# A minibinder against Sulfitobacter plastocyanin

The target was a Sulfitobacter plastocyanin, possibly a single domain of it, and the binder was an 88-residue miniprotein.

Target sequence: MLSKFFLRAATTAAALTCIAGSASAETYRIIMLDYTFFPEISFVQPGDVVIFDNASGQSRDIKADDESWEVRDIGAGTEKSLTIVEGMPNKFISVVPSAGDPAADENGNIQVVGTLNFSVQN

Starting binder: DPDYIYRIMEGNQVPRNEVRIYKDSADFSNALGEDRYTFSKVSDNRYRAYDRFGSPIDLELAEKDGKVYLIVSNSSGKSVELLLKRIN

Co-folded model of the target and the binder:
């Protein structure tokens, strides 16, 4: 695998076709529910594209656990994508304001956690 | 042994996630069976689980134009329709 954090091949290769030696980039969907990512763990490789499909009733932001990347302003009923690059951390979160919810933390928030797992190969 | 195994497919790409249908339940997991999320059957084609905060997650199997879909929904959001392919 070429270990570049740029995902030029995955985005343009779908338009250009026939890049030999590269595993086909995969597109994966993560559904953003009220308080869960579905699936919670996504098995991905660099070059893949993840679609965050916001099926919750609120606009959502997603960020890496170490804040190295983010996807902002995913409106309710909309989707945005993230291209997976080498070096991304395993965990991402969405901080959901839910003041008044008994499950909310001391700041009135619920943290929804998802995982990128890079160990599966096919 | 599940009665049906469905692979979740979408657009031009195929997710590696699967839904396994049993007599009284359904499991959602990847193809390796990891991170299994089990849903209890609530009616003929509908299954429900609850997240760690007690909010429902609903799965519905629907047939449309000869294809089978998984409809995923929750209490406050929209439904998401995922194309399925039976693999068993």
């Amino acid at each position: 695998m070429l270990s570049k954090f740029f995902l030029r091949a995955a985005t343009t290769a779908a338009a250009l076709t026939c890049i030999a030696g590269s595993a086909s980039a995969e597109t994966y969907r993560i559904i953003m529910l009220d308080y869960t990512f579905f699936p919670e763990i996504s098995f991905v490789q660099p070059g893949d594209v993840v679609i965050f499909d916001n099926a919750s009733g609120q606009s959502r932001d997603i960020k890496a656990d170490d804040e190295s990347w983010e996807v902002r302003d995913i409106g309710a009923g909309t989707e945005k994508s993230l291209t997976i690059v080498e070096g991304m951390p395993n965990k991402f979160i969405s901080v959901v304001p839910s003041a008044g919810d008994p499950a909310a933390d001391e700041n009135g928030n619920i943290q929804v956690v998802g995982t990128l797992n890079f160990s599966v190969q096919n | 042994d599940p009665d049906y195994i469905y692979r979740i497919m979408e657009g031009n790409q195929v997710p590696r996630n699967e839904v396994r249908i049993y007599k009284d339940s359904a499991d959602f997991s990847n193809a390796l069976g990891e991170d299994r999320y089990t849903f209890s059957k609530v009616s003929d084609n509908r299954y429900r689980a609850y997240d760690r905060f007690g909010s429902p997650i609903d799965l519905e199997l629907a047939e449309k134009d000869g294809k089978v879909y998984l409809i995923v929904s929750n209490s406050s959001g929209k439904s998401v329709e995922l194309l399925l392919k039976r693999i068993n």

The site combined strands and loops, with the target's hydrophobic I31, L33, Y35, F38 and F43 lying among charged residues such as R29, D34 and D53. All structures and binding effects described here, however reasonable, were computed rather than measured. Each mutant was made from, and compared with, the best design so far, called the template.

## 1. E10A+N30A+L59Q

E10A+N30A+L59Q ranked far lower than the starting design. Binder loop residues E10 and N30 had formed a salt bridge with target R29 and touched target F43, respectively, while strand residue L59 lay against target F38. The mutant could not be placed reliably, and lost charge pairing could not be separated from lost packing.

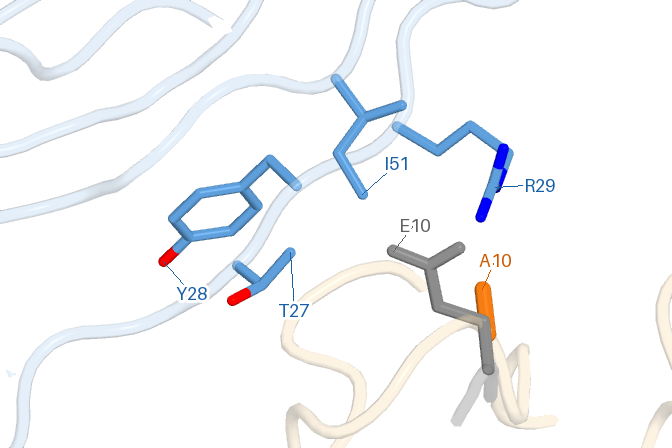
E10A, overlaid on the earlier pose, near target T27, Y28, R29 and I51, with the old side chain gray, the new orange and target residues blue. These views use one predicted model apiece and draw its polar contacts as dashes; a bond that most other predictions lack is treated as absent in the text.

## 2. L82F

L82F was computed to be unfavorable. On the binder's last strand, the phenylalanine kept leucine's contact with target I31 and also reached R29, but neighboring binder V80 lost target D53. The ring may have been too bulky to preserve the local fit.

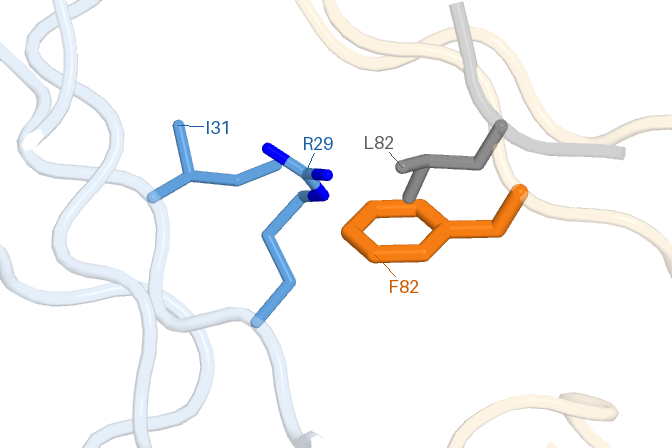
L82F beside target R29 and I31.

## 3. R16Y+R52H+S76K

The loop substitutions R16Y+R52H+S76K ranked much lower. In the template, R16 had no steady partner, R52 hydrogen-bonded to the backbone of target Q111, and S76 to target D34. Disrupting those bonds was a possible cause, but no dependable complex emerged to show it.

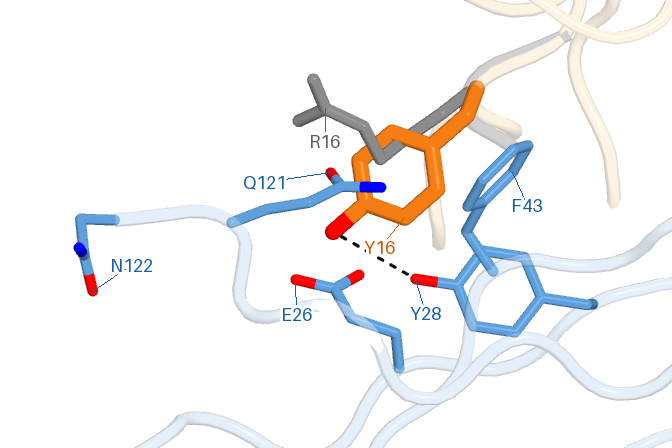
R16Y with target E26, Y28, F43, Q121 and N122.

## 4. Q13I+I57L+L59T

Q13I+I57L+L59T ranked below the template. The binder's new loop isoleucine met target E26 and Y28, and L57 still touched target L33. The shorter, more polar T59 lost target F38, however, and hydrogen bonds to target D34 and A55 disappeared. These losses apparently outweighed the added packing.

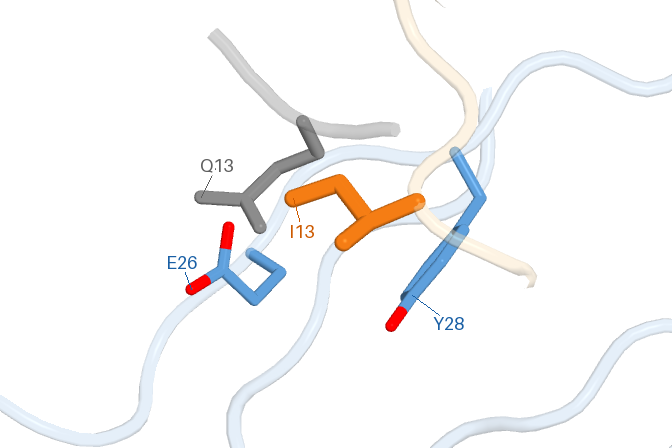
Q13I near target E26 and Y28, with the old binder overlaid on the new pose.

## 5. N30D+F53E+L82Y

N30D+F53E+L82Y was computed to be strongly unfavorable. Binder F53 had projected from a loop against target Y35, A103 and I110, a nonpolar setting ill suited to glutamate. Yet the other substitutions altered the partners of target F43 and I31, and the binding mode became uncertain, so none could be singled out.

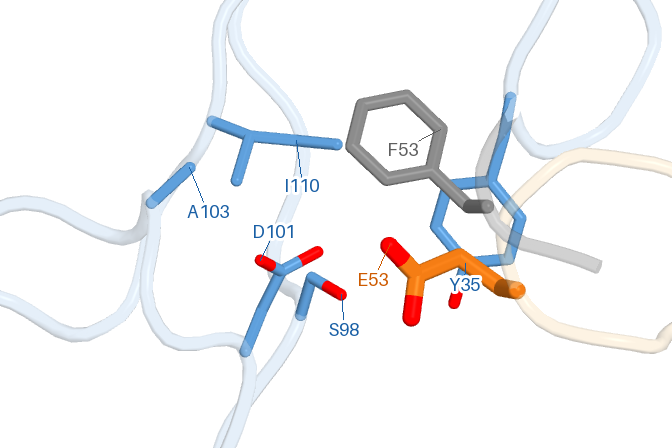
F53E among target Y35, S98, D101, A103 and I110.

## 6. P15I

P15I ranked about level with the template and was not retained. Unlike proline, the loop isoleucine rested on target T27. Meanwhile binder F53 lost target A103 and binder V80 lost target I31, suggesting that gains and losses canceled.

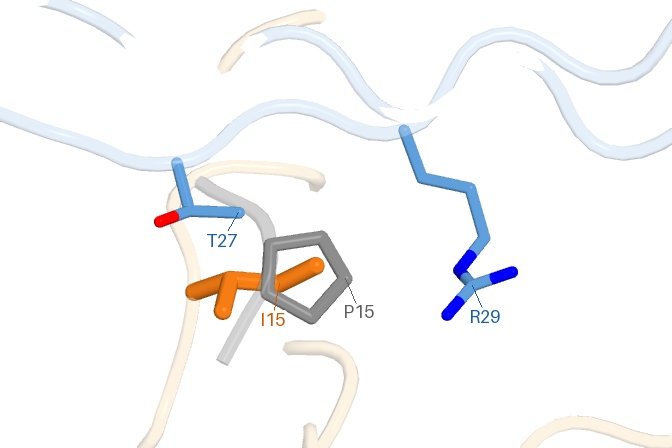
P15I near target T27 and R29, with the old binder overlaid on the new pose.

## 7. S75N+S76D+L82E

With S75N+S76D+L82E, the design ranked lower. Binder position 75 still only grazed target D34, while D76 replaced a hydrogen bond to that aspartate with a probably repulsive pairing of negative charges. Binder E82 gained a salt bridge to target R29 but approached another acid, target D53. The binder shifted, losing its backbone hydrogen bond with target A55.

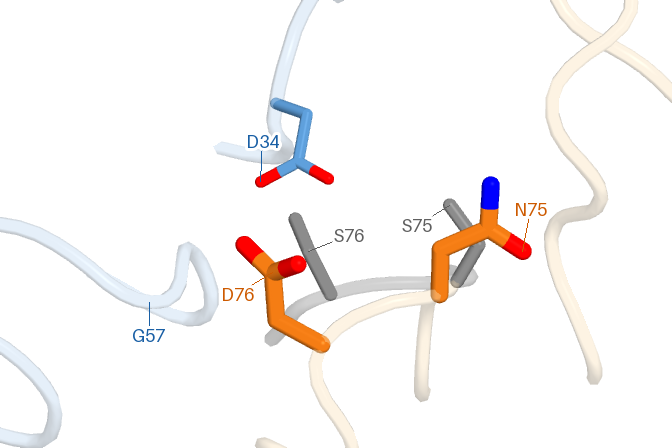
S76D and S75N beside target D34 and G57.

## 8. R52L+N74W+L82M

R52L+N74W+L82M was unfavorable in the calculation. Leucine could not reproduce arginine's side-chain hydrogen bonding near target Q111, tryptophan added bulk where binder N74 had fitted against target L33 and D34, and methionine changed a partner of target I31. Without a trustworthy arrangement for the mutant, these remained candidate explanations.

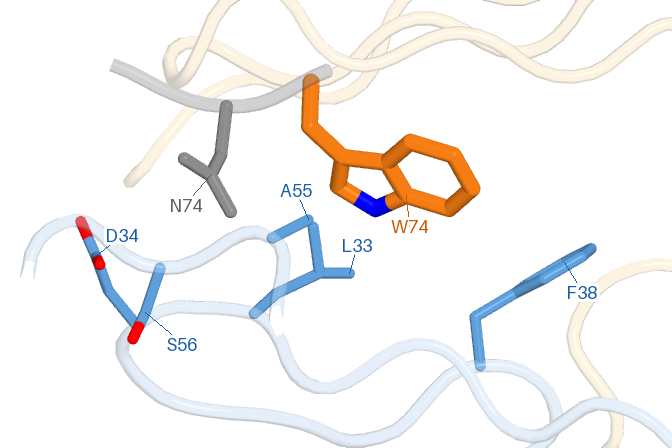
N74W with target L33, D34, F38, A55 and S56.

## 9. N30Q+E34I+I57H

N30Q+E34I+I57H ranked far below the template. Binder loop residues N30 and E34 had touched target F43, the latter only faintly, and strand residue I57 had lain against target L33. Polar histidine may have matched that leucine poorly, although the mutant's placement was too uncertain to tell.

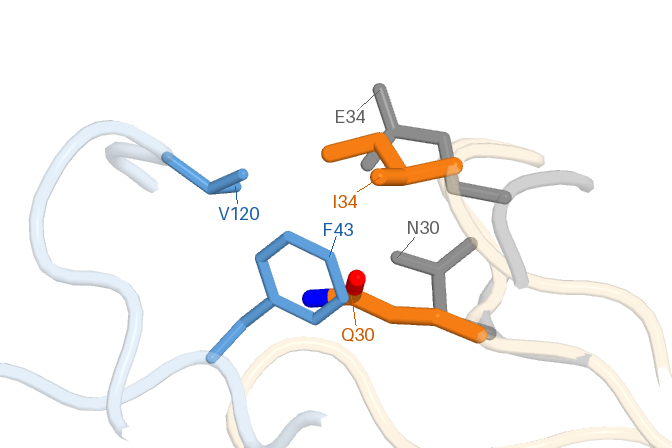
N30Q and E34I, overlaid on the earlier pose, near target F43 and V120.

## 10. N74F

The single substitution N74F ranked lower. From its strand, the ring contacted target L33 and F38, where asparagine had met L33 and D34. The binder moved, giving up the salt bridge to target R29 and contacts with P39 and I41. Accommodating a larger hydrophobic group seemed to cost interactions elsewhere.

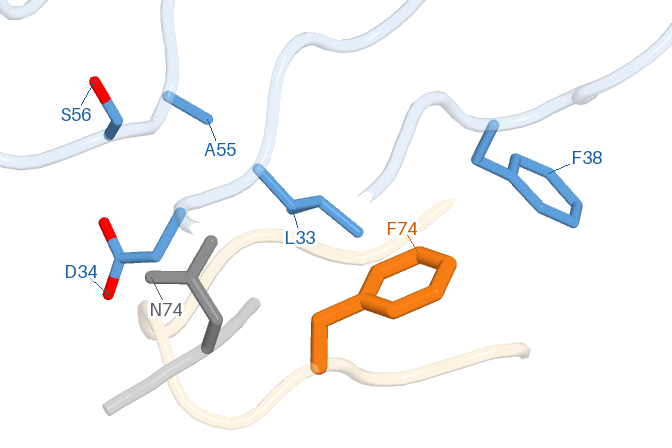
N74F among target L33, D34, F38, A55 and S56.

## 11. F39H+R52Y+N74R

F39H+R52Y+N74R was computed to be unfavorable. Binder strand position 39 lost target F38, position 52 lost its hydrogen bond to target Q111, and R74 left target L33 and D34 to merely brush A55. In the shifted complex, binder F28 also left target F38 and P39, suggesting that weakened aromatic packing contributed.

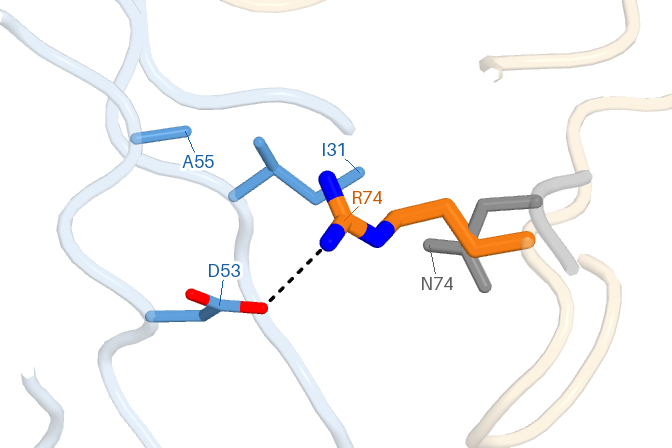
N74R near target I31, D53 and A55, with the old binder overlaid on the new pose.

## 12. N30A+L59N+V80I

The mutant N30A+L59N+V80I ranked lower. On the binder's last strand, I80 added target A55 to valine's contacts. However, A30 no longer reached target F43, and N59 scarcely met target F38. As with glutamine and threonine earlier, a polar residue at 59 accompanied a decline, though always alongside other substitutions.

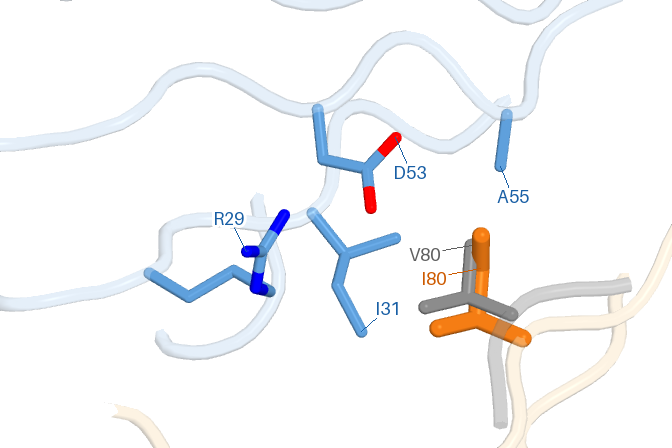
V80I beside target R29, I31, D53 and A55.

## 13. I57L

I57L alone was computed to be strongly unfavorable. Isoleucine had contacted target L33, and its isomer yielded no reliable complex. A β-branched side chain may have suited this binder strand better, but mutant 4 had carried the same leucine, kept the contact and fallen less far. The contacts did not explain the difference.

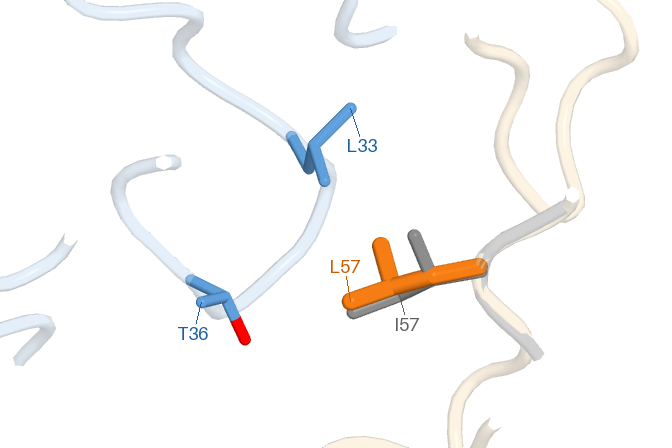
I57L, overlaid on the earlier pose, near target L33 and T36.

## 14. A31K

A31K ranked higher and became the template. The loop alanine had lacked a steady partner, and lysine only grazed target N122. Elsewhere, binder Y37 gained packing and a hydrogen bond with target E40, and binder I57 reached target T36, while binder F39 lost target F38. With so little direct contact, the predicted benefit may have been indirect.

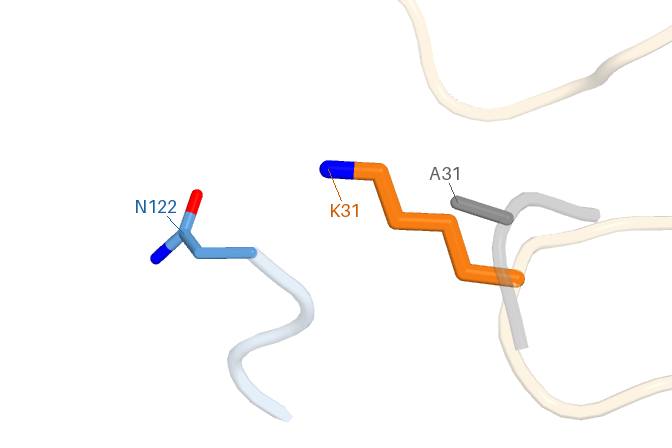
A31K near target N122, with the old binder overlaid on the new pose.

## 15. N12D

N12D ranked lower than the A31K template. The binder's loop asparagine had rested against target E26, whereas aspartate held no steady contact, and binder K78 also lost target G77. Since the two side chains are nearly the same size, repulsion from the target glutamate was the likeliest reason.

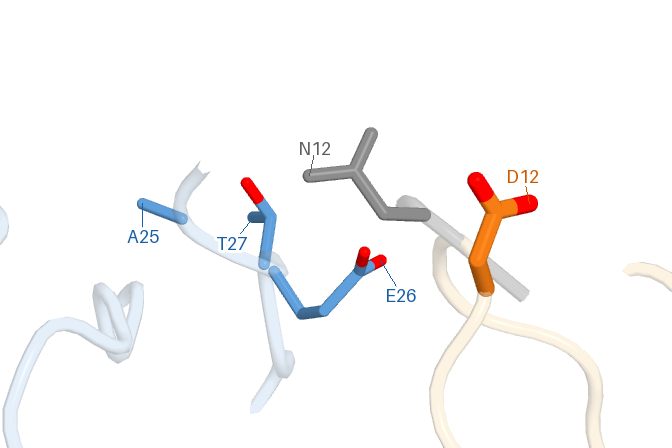
N12D with target A25, E26 and T27.

## 16. N17Q+N30P+K78R

N17Q+N30P+K78R was computed to be favorable and joined A31K in the template. Binder Q17, like asparagine, barely met target P39. Loop residue P30 kept target F43 and added P39, while strand residue R78 kept target A55, exchanged G77 for A76 and hydrogen-bonded to the S56 backbone. Binder K31 now reached target F43, and binder F39 regained target F38. Proline's rigid nonpolar ring and arginine's hydrogen-bonding reach could both have helped, but neither was tested alone.

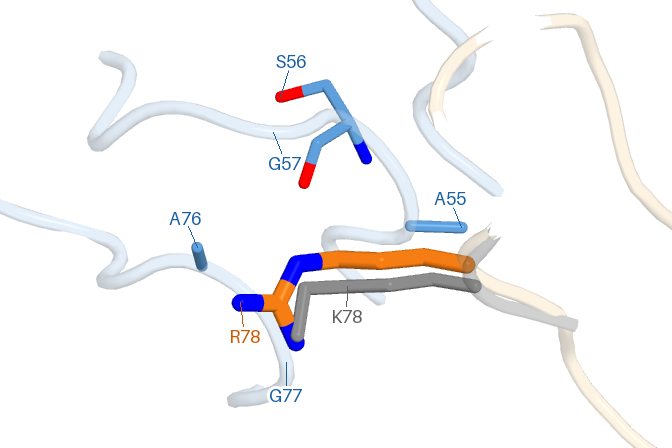
K78R beside target A55, S56, G57, A76 and G77.

## 17. E34K

The charge reversal E34K ranked far lower than the new template. This binder loop position stayed marginal, brushing target I41 instead of F43. Binder R36 gained a salt bridge with target E40, but binder D35 came close to the same acid. Binder F28 and P30 both lost target P39, and F53 lost target A103, so the penalty probably arose from wider rearrangement.

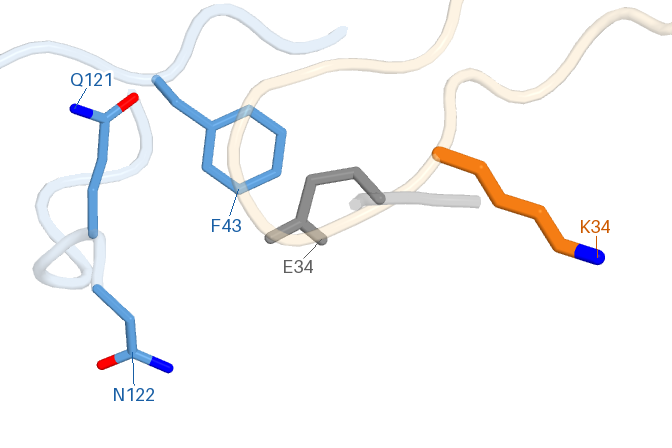
E34K with target F43, Q121 and N122.

## The resulting design and the target's preferences

The best design was mutant 16, carrying N17Q+N30P+A31K+K78R. It ranked far higher than the start, and its interface was predicted with confidence.

Final binder: DPDYIYRIMEGNQVPRQEVRIYKDSADFSPKLGEDRYTFSKVSDNRYRAYDRFGSPIDLELAEKDGKVYLIVSNSSGRSVELLLKRIN

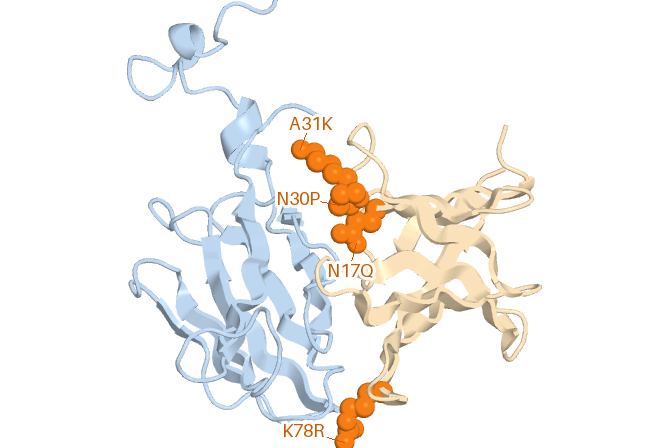
The final complex, with the target pale blue, the binder pale orange and side chains that differ from the start as orange spheres.

The predictions favored a closely fitted hydrophobic center. Binder F28, F39, L59 and V72 gathered around target F38, with V72, V80 and L82 on target I31, isoleucine at 57 on target L33, and aromatic F53 against target Y35, A103 and I110. Proline at 30 and lysine at 31 extended this surface over target F43.

Around it, they favored complementary polar groups: binder E10 and R16 paired with target R29 and E26, serines at 75 and 76 bonded to target D34, and arginines at 52 and 78 bonded to the target backbone.

They disfavored aromatic bulk at binder positions 74 and 82, leucine at 57, lysine at 34 and an acid at 12. On the weaker evidence of combined substitutions, they also disfavored polar residues at 59 and acids at 53, 76 and 82. An added contact was generally not predicted to help when established ones were lost with it.